# Tuning a minibinder against a Roadblock/LAMTOR2 domain

The target, a Roadblock/LAMTOR2 domain-containing protein: MSGIEDTETPLPRRTARGTGTLPPPRPLPPSLAGSTSLPYPAIGHELSELRLQIPGVHGCVLGGVDGLLITHNLQTDVDPSDLAALAATTYGLGRQVGLRLGQGDFQQSTVRNASGYLSVYAVSSQALLAVVGEDSINVARLHLHAPPVARRLEALLEQAVHGS

The starting 79-residue minibinder: MTREERREMLELALLIILGAIPHQARLVARFRRMLAEVEGLGGDTERQIRSSLRLLERALREYKRIERAIRRALREVAA

Computed backbone of the complex, before any changes:
């Protein structure tokens, strides 16, 4: 072929990171975040139930134990991706407490701060529900209403895996 | 609290923090890989990953600081 040495057209564009991956689609990591098969409208409905039923809830985040945001309905300045990451951090410590005390799997952890409230509930072995609210939130209502929502969220996530 | 009770409590706290550190390190590593794949593209995705990575890195440093403080306290109880 003519000009093979000169047809070393500009080298294929390489990222500064040295990957040889030109534009082919890149498989996403196995994660619930970004999945196109999840029933997002039904998930959003469940998150809305918590925000509407419990005064003082600013909103909710559904995230993975891998720290990645699945979806949310926050109505505050807090970045939902940051909250998903912080929920995974909270889960990691809480899981160790349960392990070391022989108390079984993580179910929930709650942090009350001077001006805010964060509660993290297990949804599944891979997913977490984080509820953000005011420091004056009615904790008894939260703990009454959030576990049933977490169970329904688990069912929706399981349905997507099997019923897609 | 007795010296023995204090030592036992510190040892439990050490085990808990040492168990939490690997998971936190994995979160950091995952977000670093994600950032490397999108770096330079700009937009909300890169910004969100950078923000979350900073938070996760701070938490990892704090866990390691807590580990060091517990180990120092254990040395003081042993003295």
């Amino acid at each position: 072929m003519s000009g093979i040495e000169d047809t070393e057209t500009p080298l294929p564009r390489r990222t500064a990171r040295g990957t040889g991956t030109l534009p082919p689609p890149r498989p996403l990591p196995p994660s619930l975040a970004g999945s196109t098969s999840l029933p997002y409208p039904a998930i959003g409905h469940e998150l809305s139930e918590l925000r509407l039923q419990i005064p003082g809830v600013h909103g909710c985040v559904l995230g993975g134990v891998d720290g990645l945001l699945i979806t949310h309905n926050l109505q505050t300045d807090v970045d939902p991706s940051d909250l998903a990451a912080l929920a995974a951090t909270t889960y990691g410590l809480g899981r160790q407490v349960g392990l070391r005390l022989g108390q079984g799997d993580f179910q929930q952890s709650t942090v009350r701060n001077a001006s805010g409230y964060l509660s993290v509930y297990a949804v599944s072995s891979q997913a977490l529900l984080a509820v953000v609210g005011e420091d004056s939130i009615n904790v008894a209502r939260l703990h009454l209403h959030a576990p049933p929502v977490a169970r329904r969220l688990e069912a929706l996530l399981e349905q997507a895996v099997h019923g897609s | 609290m007795t010296r023995e009770e204090r030592r036992e409590m510190l040892e439990l706290a050490l085990l808990i923090i040492l168990g939490a550190i690997p998971h936190q390190a994995r979160l950091v590593a995952r977000f670093r890989r994600m950032l490397a794949e999108v770096e330079g593209l700009g937009g909300d995705t890169e910004r969100q990953i950078r923000s979350s990575l900073r938070l996760l890195e701070r938490a990892l440093r704090e866990y390691k600081r807590i580990e060091r403080a517990i180990r120092r306290a254990l040395r003081e109880v042993a003295a």

The binder's two helices lie against a helical stretch of the target, from S81 to R100, and the neighboring V65–L68 loop. That surface mixes greasy side chains and exposed backbone with the acidic D66 and D82. Every structure and outcome here is computed, not measured. Each mutant is compared with the baseline, meaning the best design so far, and changes always refer to binder residues.

## 1. L27P

Binder L27, in helix 1, rests against target D66 and A88. L27P is predicted to weaken binding drastically. No reliable complex emerges, probably because proline both removes the leucine's packing and breaks the helix's backbone hydrogen bonding.

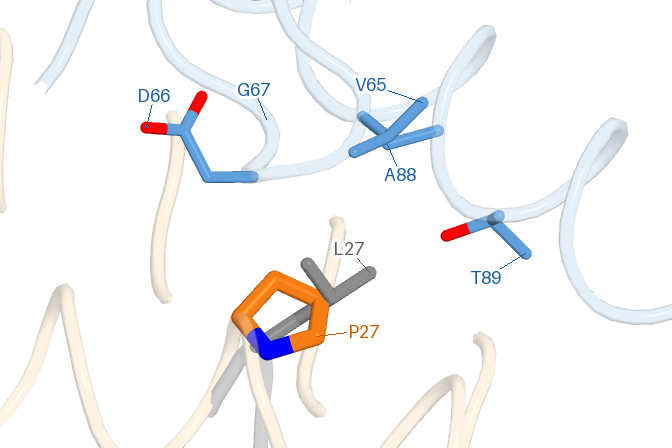
L27P overlaid on the baseline pose by target D66 and A88, with the old side chain gray, the new one orange and target residues blue. Here and below, any dashes link polar atoms that lie close in one sampled model; the text goes by what most predictions agree on, which may be fewer bonds.

## 2. E37S

E37, late in helix 1, has no consistent target contact. E37S is binding-neutral in the model. The serine grazes target R26, the pose shifts, and binder S52 loses its hydrogen bond to the target's S81 backbone. The glutamate seems dispensable.

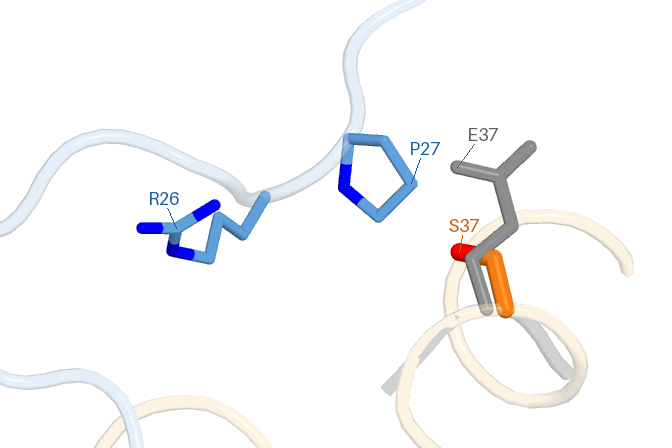
E37S near target R26 and P27, with the old binder overlaid on the new pose.

## 3. A20L and S51Q

Binder A20 sits against target L93, while S51 in helix 2 hydrogen-bonds to target D82. The pair is likely a major setback, with no trustworthy pose predicted. Both changes enlarge a small interface residue, so crowding is plausible, though either could be responsible.

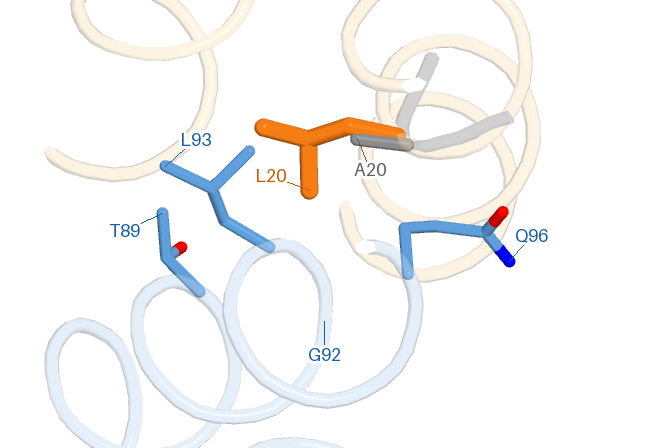
A20L overlaid on the baseline pose among target T89, G92, L93 and Q96.

## 4. F31Q and E37D

Binder F31 covers target G67 and L68, and E37 has no regular partner. The way I read the prediction, this pair is a loss for binding. Q31 only brushes L68, and D37 stays unengaged. The shifted pose brings binder P22 and R26 against the target's P25–P27 loop, but that apparently cannot make up for the missing ring, my main suspect.

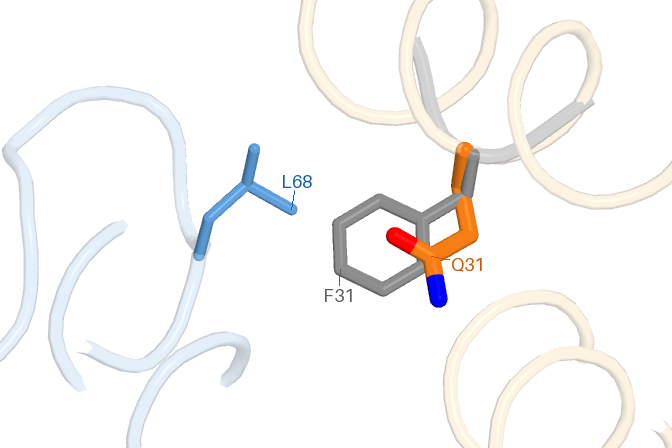
F31Q beside target L68, with the old binder overlaid on the new pose.

## 5. L27S

This change again replaces the leucine lying on target D66 and A88. The L27S variant shows poorer predicted binding. Serine hardly reaches D66 and loses A88, although binder R30 picks up target L28. A small polar group probably leaves this spot underfilled.

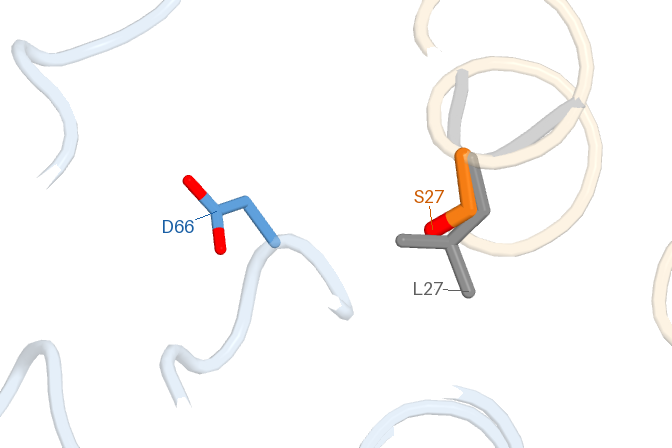
L27S next to target D66, with the old binder overlaid on the new pose.

## 6. R30E, S51E and A59I

Binder R30 lies against target D66 and L68, S51 hydrogen-bonds to D82, and A59 skims T89. In this binder, the trio sharply reduces predicted binding. The model finds no convincing pose. Each new glutamate would face a target aspartate, which suggests repulsion, but the bulkier isoleucine could also contribute.

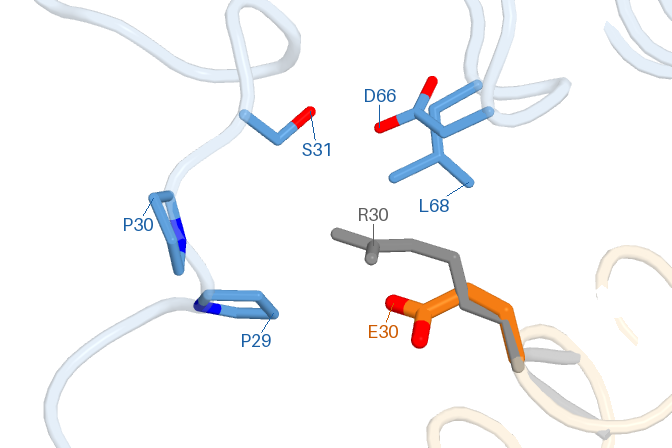
R30E overlaid on the baseline pose near target P29, D66 and L68.

## 7. L15E, H23R and Q48S

Binder L15 leans on target R100. H23 touches target G92 and hydrogen-bonds to the V65 backbone, while Q48 grazes D79, S81 and D82. Together the changes have essentially no effect on predicted binding.

E15 still meets R100, R23 keeps the histidine's contacts and adds Y91, and S48 hydrogen-bonds to D79 and S81. The pose shifts and binder I16 leaves target V97, so gains and losses may cancel.

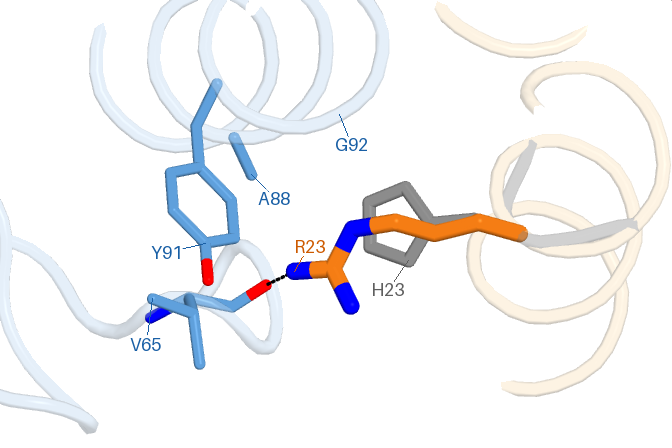
H23R among target V65, A88, Y91 and G92, with the old binder overlaid on the new pose.

## 8. Q24P, F31Y and E39R

Binder Q24 presses on target T89 and hydrogen-bonds to it, F31 covers G67 and L68, and E39, in the binder's loop, has no lasting contact. The combination is a heavy predicted loss for binding. No dependable pose results. I suspect the mid-helix proline, which also removes the bond to T89, but the other changes cannot be cleared.

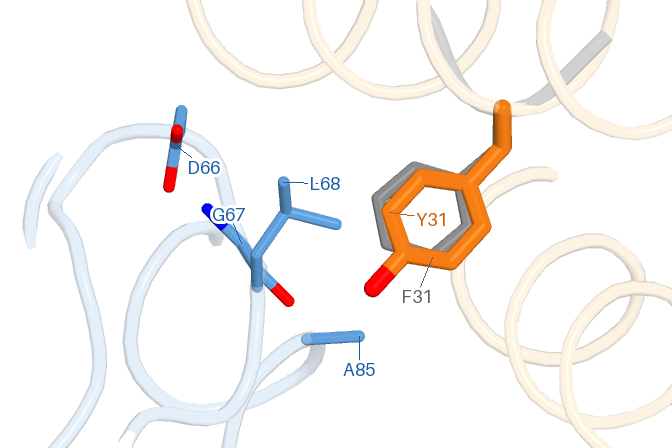
F31Y overlaid on the baseline pose by target D66, G67, L68 and A85.

## 9. L15A, F31H and D44Q

Binder L15 contacts target R100, F31 lies over G67 and L68, and D44 in helix 2 has no regular partner. Going by the model, this set is likely an improvement, and it becomes the baseline.

A15 still touches R100, and Q44 stays free. H31 keeps the ring's packing and adds a hydrogen bond to the G67 backbone, an appealing explanation, though not an isolated one. Elsewhere, binder G19 bonds to target Q96 and binder R30 to the P29 backbone, while binder L55 loses L86.

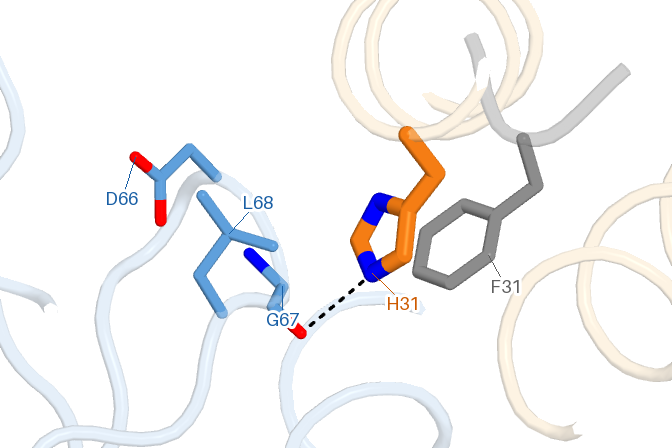
F31H beside target D66, G67 and L68.

## 10. L27A and Q48L

Binder L27 spans target D66 and A88, and Q48 now rests on S81. As I see the prediction, these changes are a loss for binding. A27 keeps only D66, while L48 touches S81 and bonds to it through its own backbone. A few contacts appear elsewhere, but binder R30 and S52 lose hydrogen bonds. As with serine, a short residue at 27 may be the problem.

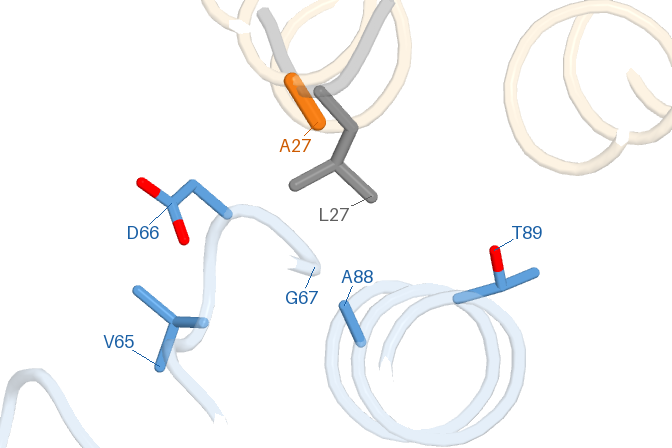
L27A near target D66, G67 and A88.

## 11. I16V, L27V and Q48I

Binder I16 contacts target V97 and R100, L27 meets D66 and A88, and Q48 touches S81. This variant shows poorer computed binding. V16 keeps both partners, but V27 misses A88, I48 makes only glancing contacts, and binder G19 loses its bond to Q96. Greasiness alone may not suffice at 27 without leucine's reach, although the other changes blur the verdict.

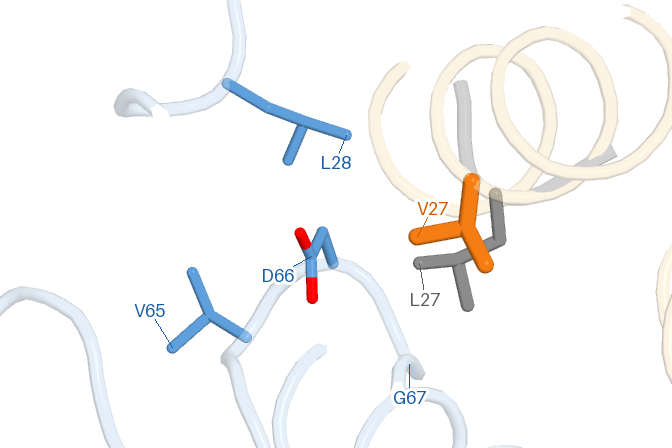
L27V by target L28, V65, D66 and G67, with the old binder overlaid on the new pose.

## 12. R26Q

The binder's R26, in helix 1, makes no stable target contact in the baseline. In this binder, R26Q boosts predicted binding and is carried forward.

The pose shifts, Q26 settles against target P25 and L28, and binder P22 also meets P25. Binder S52 gives up hydrogen bonds to S81 and D82. A shorter, neutral side chain may fit this proline-rich loop better, especially as the loop carries the target's own R26.

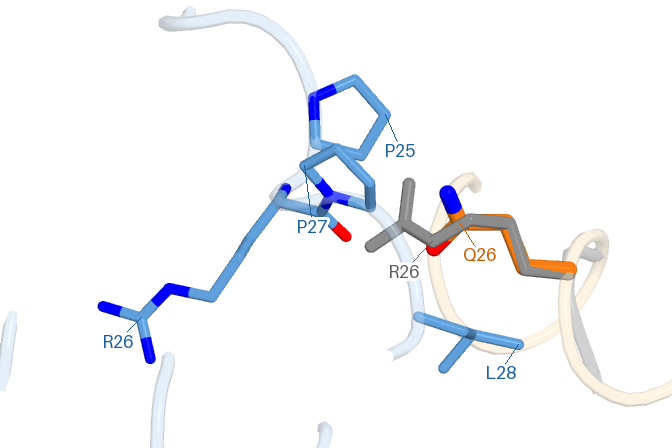
R26Q against target P25–L28, with the old binder overlaid on the new pose.

## 13. H23W, Q26R and H31F

Binder H23 touches target G92, Q26 lies on P25 and L28, and H31 sits on G67 and L68, bonded to the G67 backbone. This set is predicted to weaken binding.

In a shifted pose, W23 spreads over V65, Y91 and G92 and hydrogen-bonds to the A88 backbone. However, binder R26 lets go of the loop and F31 cannot make the G67 bond. The two reversions plausibly outweigh anything tryptophan offers.

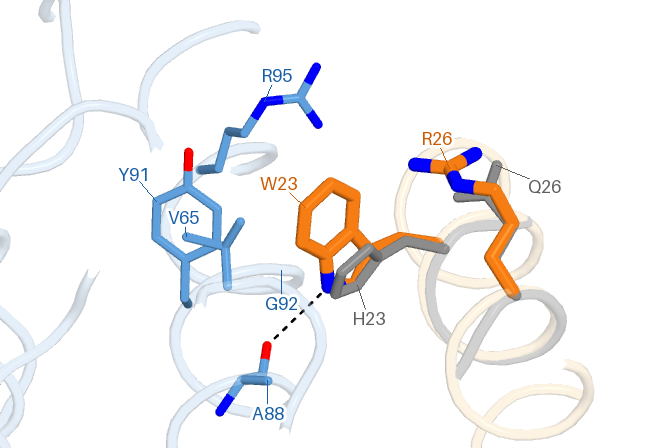
H23W and Q26R with target V65, A88, Y91 and G92, the old binder overlaid on the new pose.

## 14. P22E and Q48S

Binder P22 touches target P25, while Q48 rests on S81 and hydrogen-bonds to D79. The pair is a predicted gain for binding and becomes the baseline.

E22 keeps P25, S48 keeps the D79 bond, and binder S52 regains its bonds to S81 and D82. Removing proline may steady helix 1, or serine may let helix 2 sit closer. Q48S was also in the neutral mutant 7, so the credit is unresolved.

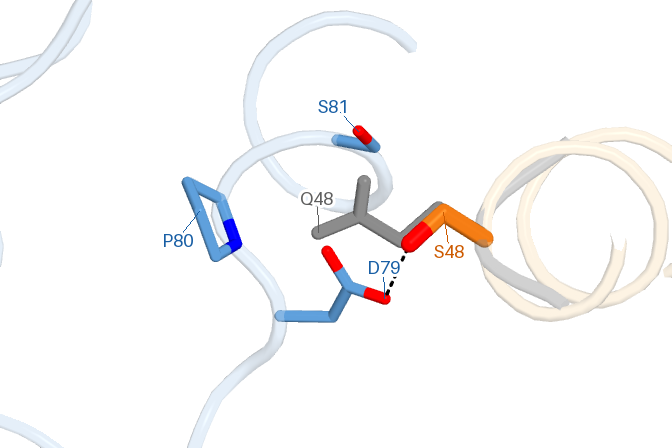
Q48S beside target D79, P80 and S81.

## 15. H23W, M34L and T45R

Binder H23 currently touches target Y91 and G92 and bonds to the V65 backbone. M34 lies on target L68, and T45 has no steady partner. The model makes this trio a likely improvement, and all three changes are kept.

W23 contacts L28, V65, Y91 and G92 and bonds to the A88 backbone. L34 keeps L68, and R45 stays free. Binder Q26 gains a bond to the L28 backbone, while S52 again sheds two hydrogen bonds. Unlike in mutant 13, the broad indole has Q26 and H31 alongside it, which may let it pay off, though its contribution is not isolated.

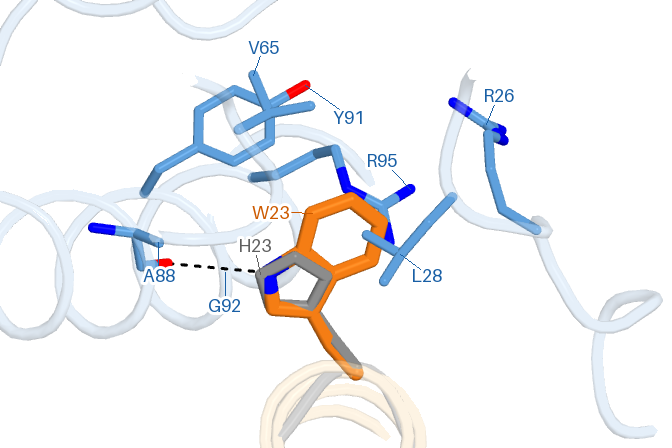
H23W among target L28, V65, A88, Y91 and G92.

## 16. I49T and V77L

Neither I49 nor V77, both in binder helix 2, holds a target contact. To me, the prediction makes this pair a non-event for binding, so the baseline stands. Both new residues remain off the interface, and an added bond from binder H31 to the target's D66 backbone brings no evident benefit.

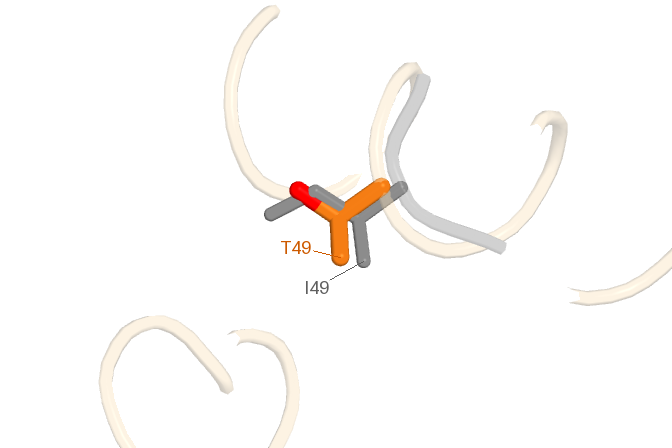
I49T, with no target residue close enough to draw.

## What this target wants

The best design is mutant 15: MTREERREMLELALAIILGAIEWQAQLVARHRRLLAEVEGLGGQRERSIRSSLRLLERALREYKRIERAIRRALREVAA

It carries L15A, P22E, H23W, R26Q, F31H, M34L, D44Q, T45R and Q48S. Its interface is modelled confidently, and its predicted binding is far better than the starting design's.

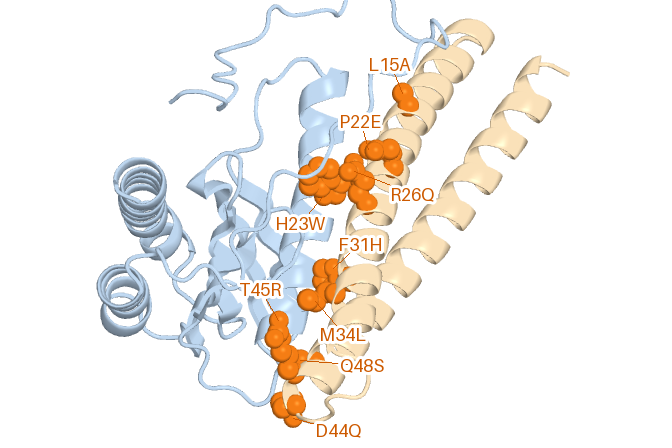
The final complex, with the target pale blue, the binder pale orange and side chains that differ from the start as orange spheres.

The predictions favor an interface carried mainly by binder helix 1. Position 27 wants leucine's reach to target A88, since every replacement tried came in a poorer mutant. A neutral glutamine at 26, the one isolated gain, engages the proline-rich loop. Less directly supported are a broad aromatic at 23 and a ring at 31 that can hydrogen-bond to the G67 backbone. The best model also keeps a small A20 against target L93, Q24 bonded to T89, R30 salt-bridged to D66, and a greasy residue at 34 on L68.

On helix 2, the models favor small polar residues at 48, 51 and 52 facing target D79 and D82, with binder L55 and L56 covering L86 and A85. Positions 37, 49 and 77 look tolerant.

The predictions argue against putting proline into the middle of helix 1 or shortening residue 27. From combined changes only, they also warn against acids facing target D66 or D82 and extra bulk at binder positions 20 and 51.